# Mutating a helical minibinder against a bacterial plasmid stabilization protein

The target is a bacterial plasmid stabilization protein, or possibly one domain of it. Its site is mostly helical, with an adjoining strand, and combines a hydrophobic patch with many arginines.

Target sequence: MARHKLEISRTAERQLRKLPADDRRRVARAMVALGDEPHPPGSRKLTGYDDVFRVRVGVYRIIYSVASRTLVIIILKIGHRKDIYR

Starting minibinder, 67 residues: SEIDRALRRFERALRPLARTPRARRVLRSAVREFARAAGTPGSSAALRDYYRLALRVALVSIREANQ

Modelled complex:
Amino acid sequence: MARHKLEISRTAERQLRKLPADDRRRVARAMVALGDEPHPPGSRKLTGYDDVFRVRVGVYRIIYSVASRTLVIIILKIGHRKDIYR
Amino acid sequence: SEIDRALRRFERALRPLARTPRARRVLRSAVREFARAAGTPGSSAALRDYYRLALRVALVSIREANQ
């Protein structure tokens, strides 16, 4: 199965950069893994969007889009579960 | 090894950009973080994506620390 190209929004990059180092490492590995498996166990489609999903990494959520036609994943947001919708 | 080569490339790409004491501290932290993470990705493609992501993050952090 072809790997999806991984892209990151400026918003998500800033959010990743501001995480504590150990959390950043775990979240970054989960993001990279989406390239090989865009819909891992526990991922959920976001209500109101056709191609946007979330996946949990500890207390964090990764919000990402999957463009199946072009095989691209864009990491849109990263946030603490209590803050992700603020 | 592939991991050792990636780590050396990472540091070499960023070191000339760190022009202040604060930016050099950011560089050292980024190199340590990369070294601790690099042995975990399961494939060469995953390592390359991790490298690109880590490099982008570190580059911005160093640029900010130079100011």
């Amino acid at each position: 199965m072809a790997r999806h190209k991984l892209e990151i929004s400026r918003t998500a990059e800033r959010q990743l950069r501001k995480l504590p180092a150990d959390d950043r490492r775990r979240v970054a590995r989960a993001m990279v893994a989406l390239g090989d498996e865009p819909h891992p166990p526990g991922s959920r489609k976001l209500t109101g969007y056709d191609d946007v999903f979330r996946v949990r990494v500890g207390v964090y959520r990764i919000i990402y889009s999957v463009a199946s036609r072009t095989l691209v994943i864009i990491i849109l947001k990263i946030g603490h579960r209590k803050d992700i919708y603020r | 090894s592939e991991i050792d080569r990636a780590l050396r490339r990472f540091e070499r790409a960023l070191r000339p950009l760190a022009r202040t004491p604060r930016a050099r501290r950011v560089l050292r932290s980024a190199v340590r973080e990369f070294a601790r993470a690099a042995g975990t990705p399961g494939s060469s493609a995953a390592l390359r994506d991790y490298y690109r992501l880590a490099l982008r993050v570190a580059l911005v952090s160093i640029r900010e620390a130079n100011q």

Every structure and every statement about binding here comes from computation, with nothing measured.

The binder meets the site with its second and third helices and the loop between them. Helix 2 faces the target's Arg24 and Arg25, and the loop reaches its Arg29. Helix 3 runs from the target's Arg3 to its Arg17, crossing the patch made by Ile8, Leu16, Ala28, Met31 and Val32. Each mutant is built on the running best, initially the starting design, and compared with it.

## Glu33 to Gln

With Glu33 to Gln applied to the binder, predicted binding is greatly reduced. Glu33, on helix 2, forms a salt bridge with target Arg24, and the mutant cannot be placed reliably on the target. Glutamine has nearly the same size and shape, which points to the charge as what matters.

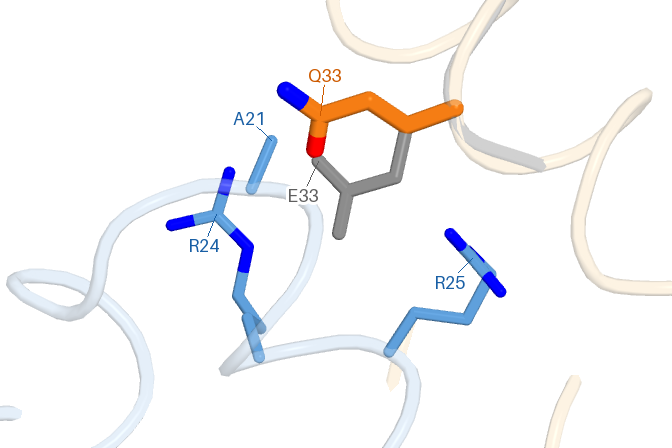
Glu33 to Gln, laid onto the earlier pose, with the old side chain gray, the new one orange and target Ala21, Arg24 and Arg25 blue. Here and below, any dashes link polar atoms that lie close in one sampled model; some don't hold up in repeat predictions, and the text doesn't count them.

## Glu33 to Ser

The Glu33 to Ser mutant is expected to lose much of its affinity for the target. Again no dependable pose emerges. Serine is neutral and short, so it probably has neither the charge nor the reach to engage target Arg24.

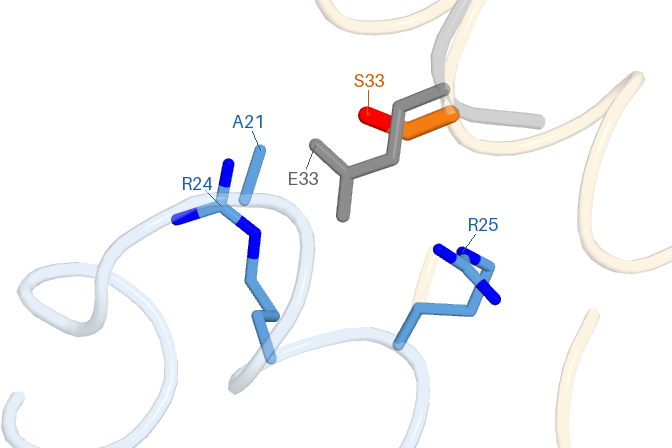
Glu33 to Ser, laid onto the earlier pose beside target Ala21, Arg24 and Arg25.

## Ala37 to Asp

In the Ala37 to Asp mutant, the binder's modelled hold on the target is far weaker. Ala37, on helix 2, rests against target Arg25, and with aspartate the binding mode becomes uncertain. An acid beside an arginine looks attractive, but arginine also has a hydrocarbon stem, which may prefer a nonpolar neighbour.

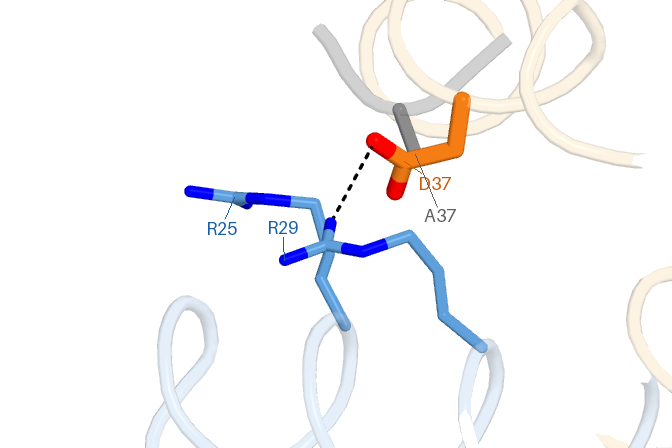
Ala37 to Asp, with target Arg25 and Arg29.

## Arg36 to Leu

With Arg36 to Leu applied, binding is predicted to be enhanced. Arg36, on helix 2, pairs with target Asp22 but also brings its positive charge close to target Arg25. Leucine gives up the salt bridge and lies against Arg25, so trading repulsion for packing apparently outweighs the lost pair. This mutant becomes the running best.

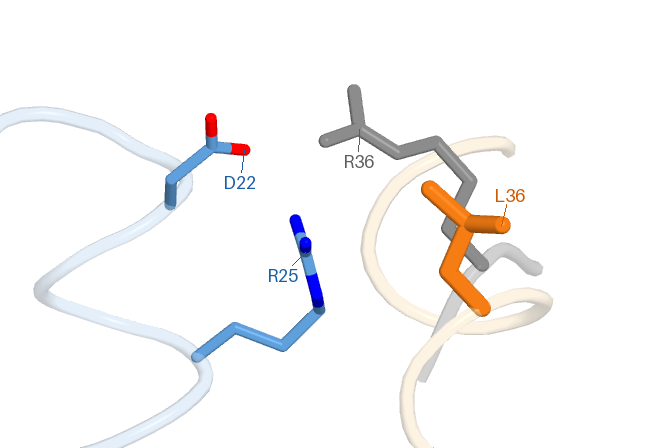
Arg36 to Leu, with target Asp22 and Arg25.

## Ala45 to Gln

The Ala45 to Gln mutant is expected to lose affinity. At this helix 3 position both side chains touch target Arg3, so the contacts don't explain the loss.

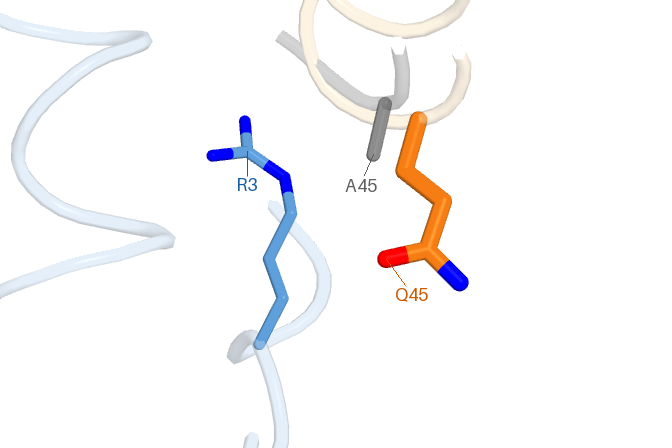
Ala45 to Gln, with target Arg3.

## Ala46 to Ser

In the Ala46 to Ser mutant, the computed hold on the target is far weaker. Ala46, on helix 3, only grazes target Arg3, Val32 and Asp36, yet serine leaves the binder without a trustworthy placement. A hydroxyl may be poorly solvated here, and serine also favors a helix less than alanine does.

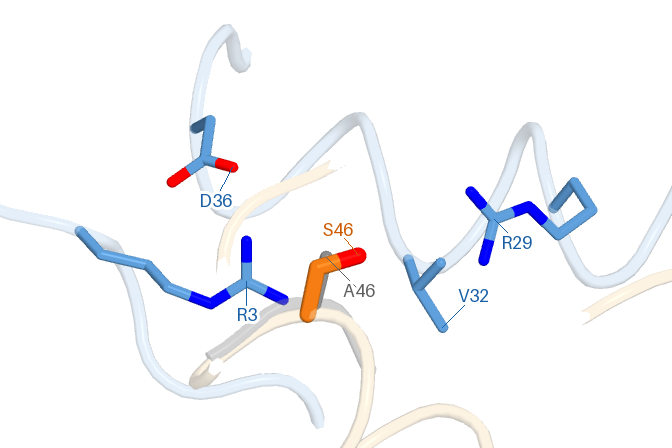
Ala46 to Ser, laid onto the earlier pose near target Arg3, Arg29, Val32 and Asp36.

## Val57 to Asp

With Val57 to Asp applied, predicted binding falls sharply. Val57, on helix 3, leans on target Arg17, and the aspartate mutant has no well-defined pose. As at binder position 37, a nearby arginine does not seem to compensate for putting a carboxylate into a nonpolar contact.

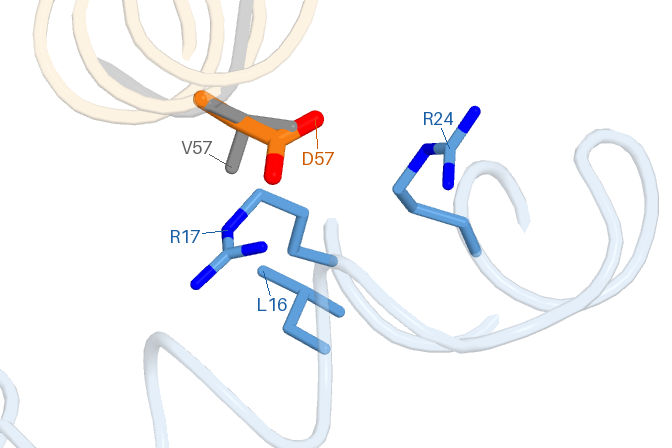
Val57 to Asp, laid onto the earlier pose near target Leu16, Arg17 and Arg24.

## Ala46 to Asp

The Ala46 to Asp mutant is predicted to lose a great deal of affinity. Alanine's light contacts with target Arg3, Val32 and Asp36 give way to an uncertain complex. Repulsion from Asp36 could contribute, but neutral serine also fares badly, so polarity or lower helix propensity is the likelier common cause.

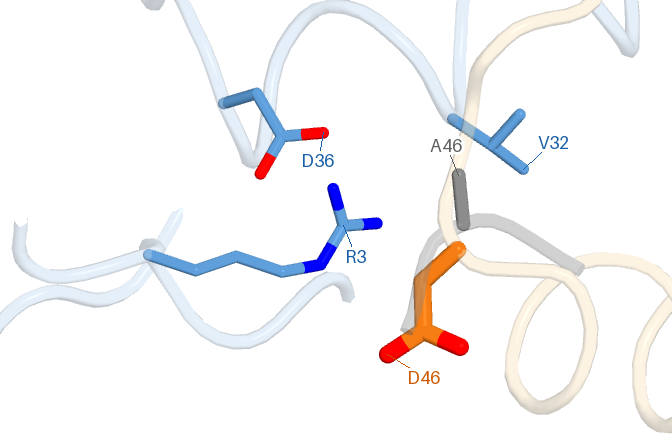
Ala46 to Asp, laid onto the earlier pose near target Arg3, Val32 and Asp36.

## Glu33 to Asp

In the Glu33 to Asp mutant, the modelled hold is weaker. In the running best, Glu33 pairs with target Arg24 and lies along Arg25, whereas the mutant's pose is unreliable. Aspartate keeps the charge but is one methylene shorter. Taken with glutamine and serine, this suggests that the position needs both charge and reach.

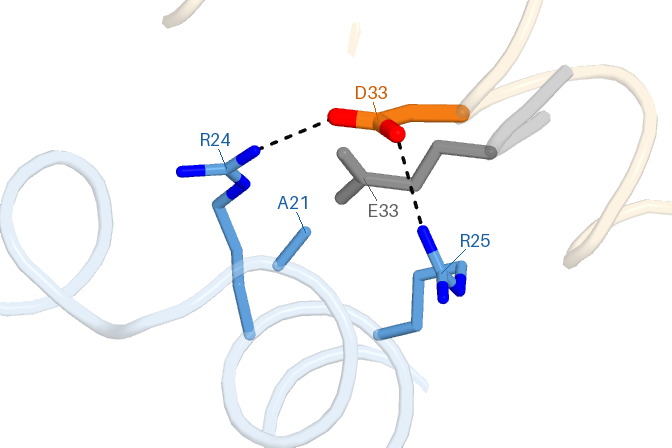
Glu33 to Asp, with target Ala21, Arg24 and Arg25.

## Asp49 to Val

With Asp49 to Val applied, computed binding is greatly reduced. Asp49, on helix 3, makes a salt bridge with target Arg3 while touching Leu6 and Val32. Valine might suit those hydrophobic neighbours, but no convincing pose remains, so the charge pair is probably the more important contribution.

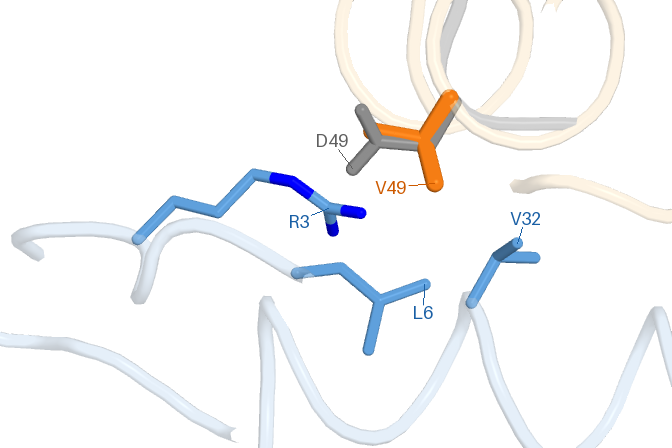
Asp49 to Val, laid onto the earlier pose near target Arg3, Leu6 and Val32.

## Ala37 to Ile

The Ala37 to Ile mutant is expected to lose affinity. Isoleucine meets target Arg25, as alanine does, and finds no new partner, although binder Arg56 gains a hydrogen bond to the backbone of target Ile8. The contacts leave the loss unexplained, but a side chain branched at the beta carbon may fit this helix awkwardly.

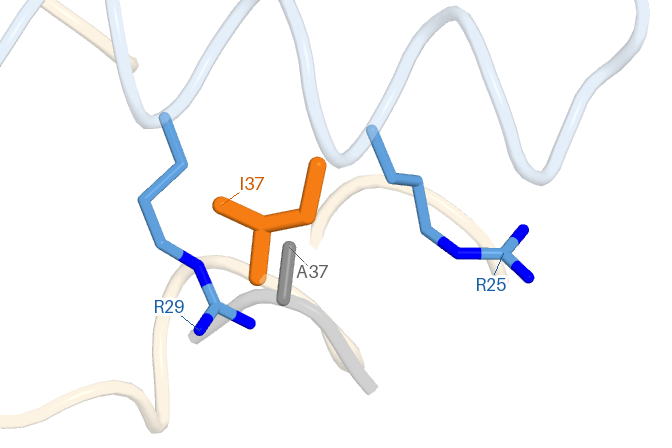
Ala37 to Ile, with target Arg25 and Arg29.

## Ala37 to Leu

In the Ala37 to Leu mutant, the predicted hold is far stronger. Leucine keeps the contact with target Arg25 and extends to Ala28, which binder Tyr50 no longer touches. Binder Glu33 adds a salt bridge to target Arg25, the backbone of binder Leu36 accepts a hydrogen bond from target Arg29, and binder Arg56 donates one to the backbone of target Ile8.

That last bond also appears with isoleucine, so it is unlikely to explain the gain alone. Leucine branches farther from the backbone, which plausibly lets it fill the space while helix 2 settles against the target. The running best now carries Leu36 and Leu37.

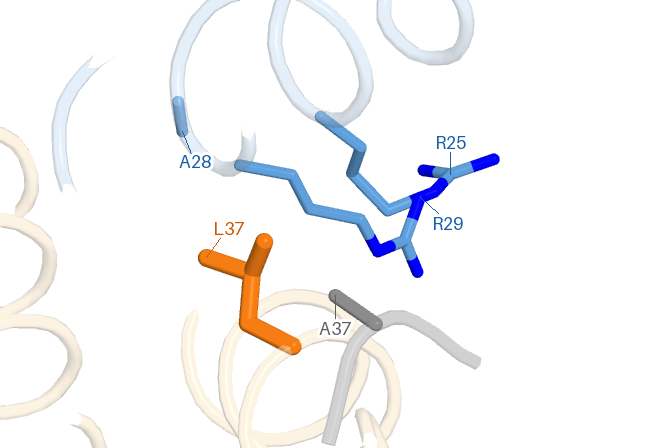
Ala37 to Leu, with target Arg25, Ala28 and Arg29.

## Val60 to Lys

With Val60 to Lys applied, modelled binding is much reduced. Both side chains, on helix 3, lie against target Arg17, but lysine brings a like charge that is probably unwelcome. Elsewhere, binder Glu33 gains packing against target Arg24 and loses its salt bridge to Arg25.

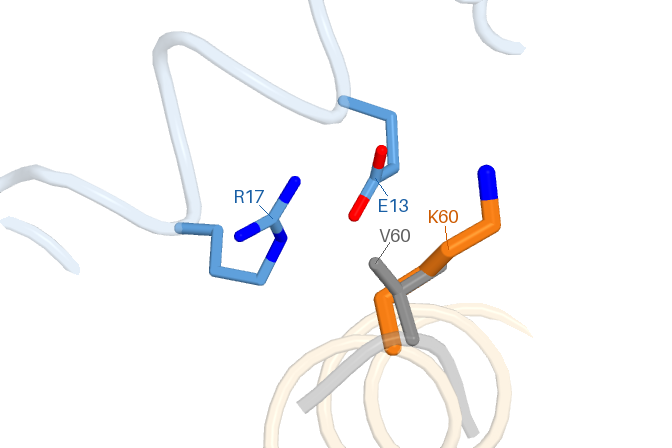
Val60 to Lys, with target Glu13 and Arg17.

## Leu37 to Asp

The Leu37 to Asp mutant is predicted to lose much of its affinity. Aspartate still touches target Arg25 and even forms salt bridges with Arg25 and Arg29, but it gives up Ala28. Binder Glu33 loses its bridge to Arg25, and the binder's Leu36 backbone and Thr40 lose their hydrogen bonds to Arg29. The new acid seems to draw these arginines away from their existing partners while sacrificing nonpolar packing.

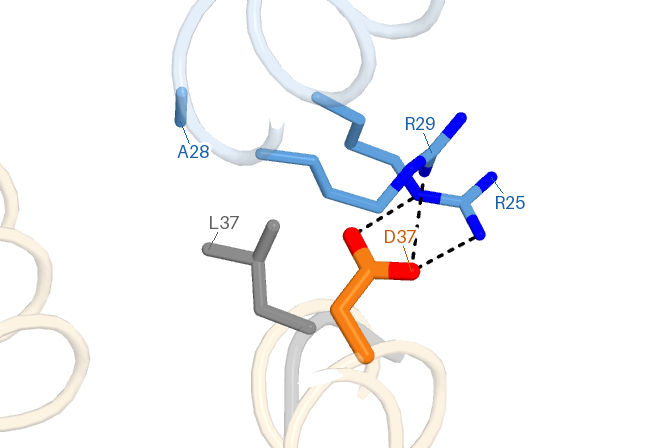
Leu37 to Asp, with target Arg25, Ala28 and Arg29.

## Tyr50 to Gln

In the Tyr50 to Gln mutant, the computed hold is far weaker. Tyr50, on helix 3, covers target Arg29 and Val32, and without it the binder's placement is in doubt. An aromatic ring offers both residues a broad surface that flexible, polar glutamine probably cannot match.

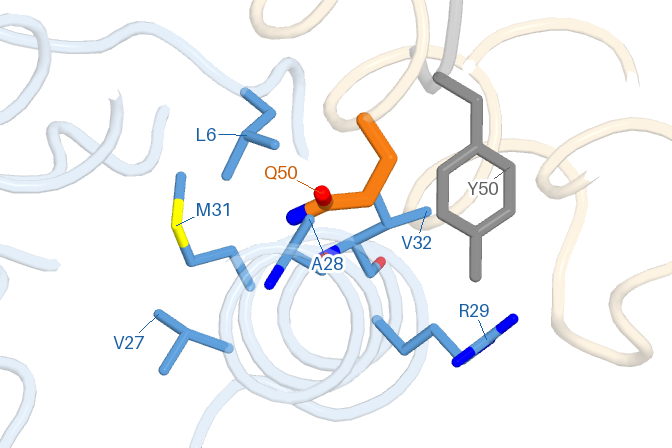
Tyr50 to Gln, laid onto the earlier pose near target residues including Ala28, Arg29 and Val32.

## Ser61 to Trp

With Ser61 to Trp applied, predicted binding drops steeply. Ser61, on helix 3, only brushes target Arg17, and tryptophan finds no consistent partner. The binder shifts, losing the salt bridge from its Glu33 to target Arg25 and the hydrogen bonds from its Leu36 backbone and Thr40 to target Arg29. The original pose may have no room for so large a ring.

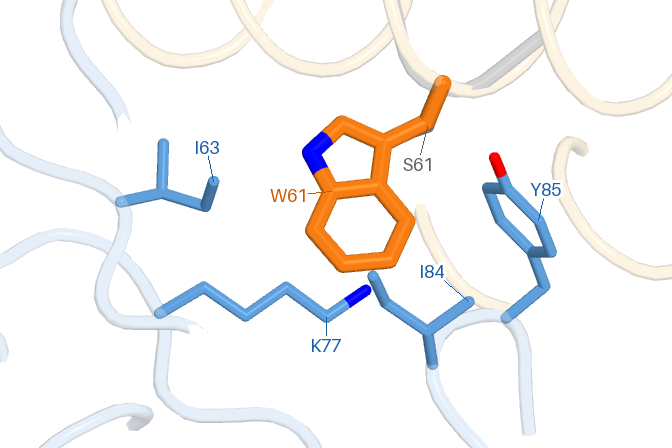
Ser61 to Trp, with the old binder laid onto the new pose and target Ile63, Lys77, Ile84 and Tyr85 drawn.

## Leu53 to Arg

The Leu53 to Arg mutant is expected to suffer a large loss of affinity. Leu53, on helix 3, sits against target Ile8 and Met31, and the mutant yields no credible pose. The likely cost is burying a positive charge in a hydrophobic patch already flanked by arginines.

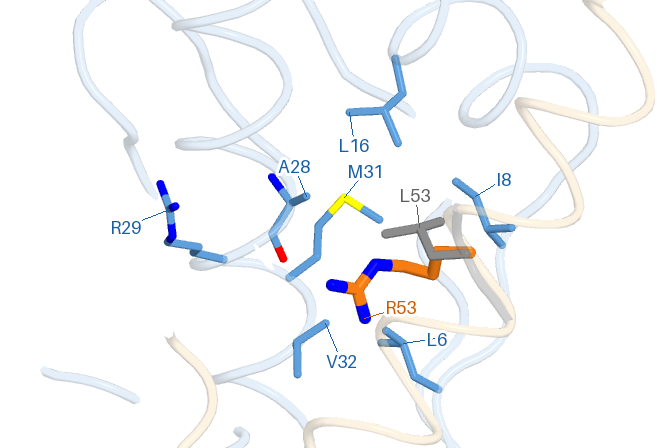
Leu53 to Arg, laid onto the earlier pose near target residues including Ile8, Leu16, Ala28 and Met31.

## Val60 to Gly

In the Val60 to Gly mutant, the modelled hold is stronger. Glycine keeps little of valine's contact with target Arg17, but other binder residues gain partners: Leu37 reaches target Arg29, Arg56 forms a salt bridge with target Glu13, and Val57 meets target Leu16. Glycine usually destabilizes a helix, but here removing the side chain may let helix 3 sit closer. The mutation is carried forward.

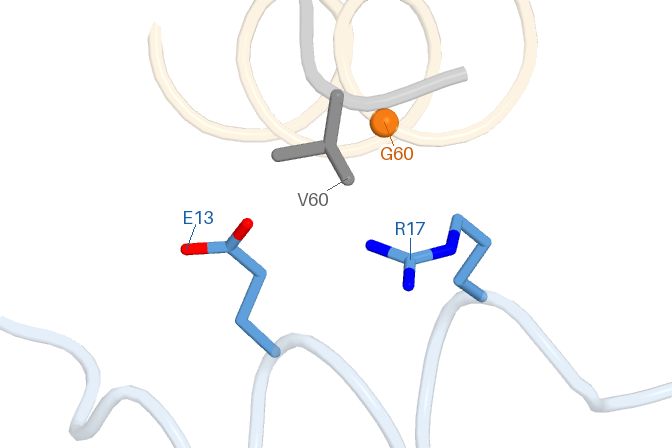
Val60 to Gly, with target Glu13 and Arg17.

## Arg36 to Leu, Ala37 to Leu and Val60 to Gly together

The best design overall carries these three mutations. It is predicted to bind far better than the start, and its interface is modelled with confidence.

Final sequence: SEIDRALRRFERALRPLARTPRARRVLRSAVREFALLAGTPGSSAALRDYYRLALRVALGSIREANQ

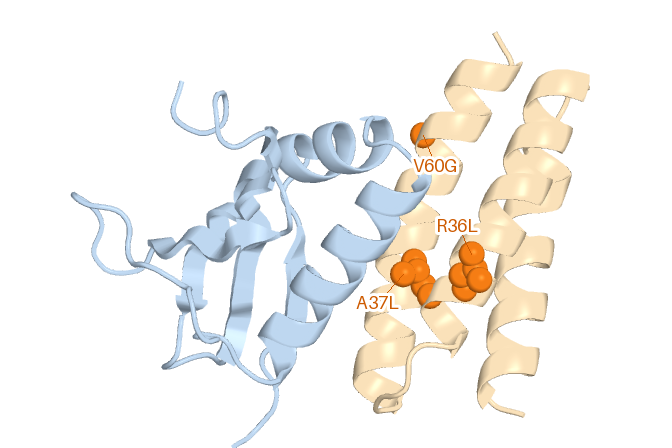
The whole final complex, with the target pale blue, the binder pale orange and the side chains that differ from the start as orange spheres.

## What this target wants from a binder

The predictions favor a nonpolar centre on helix 3, with binder Tyr50 over target Arg29 and Val32, Leu53 on target Ile8 and Met31, and Val57 against target Leu16 and Arg17. On helix 2 they favor leucines at 36 and 37, both against target Arg25. Shape matters at 37, where isoleucine does worse than alanine.

Around this centre they favor well-placed acids: glutamate at binder position 33 for target Arg24, and aspartate at 49 for target Arg3. The final model also pairs binder Glu64 with target Arg17, Arg56 with target Glu13 and the Ile8 backbone, and Thr40 with target Arg29, though no mutant tests these positions. Small residues are preferred at the binder's lighter contacts, with alanine at 45 and 46, glycine at 60 and serine at 61.

The predictions argue against positive charge at binder positions 36, 53 and 60, polar replacements at 46 and a bulky ring at 61. They also disfavor aspartate at 37 and 57, where the target's arginines appear to serve better as surfaces to pack against than as charges to pair with.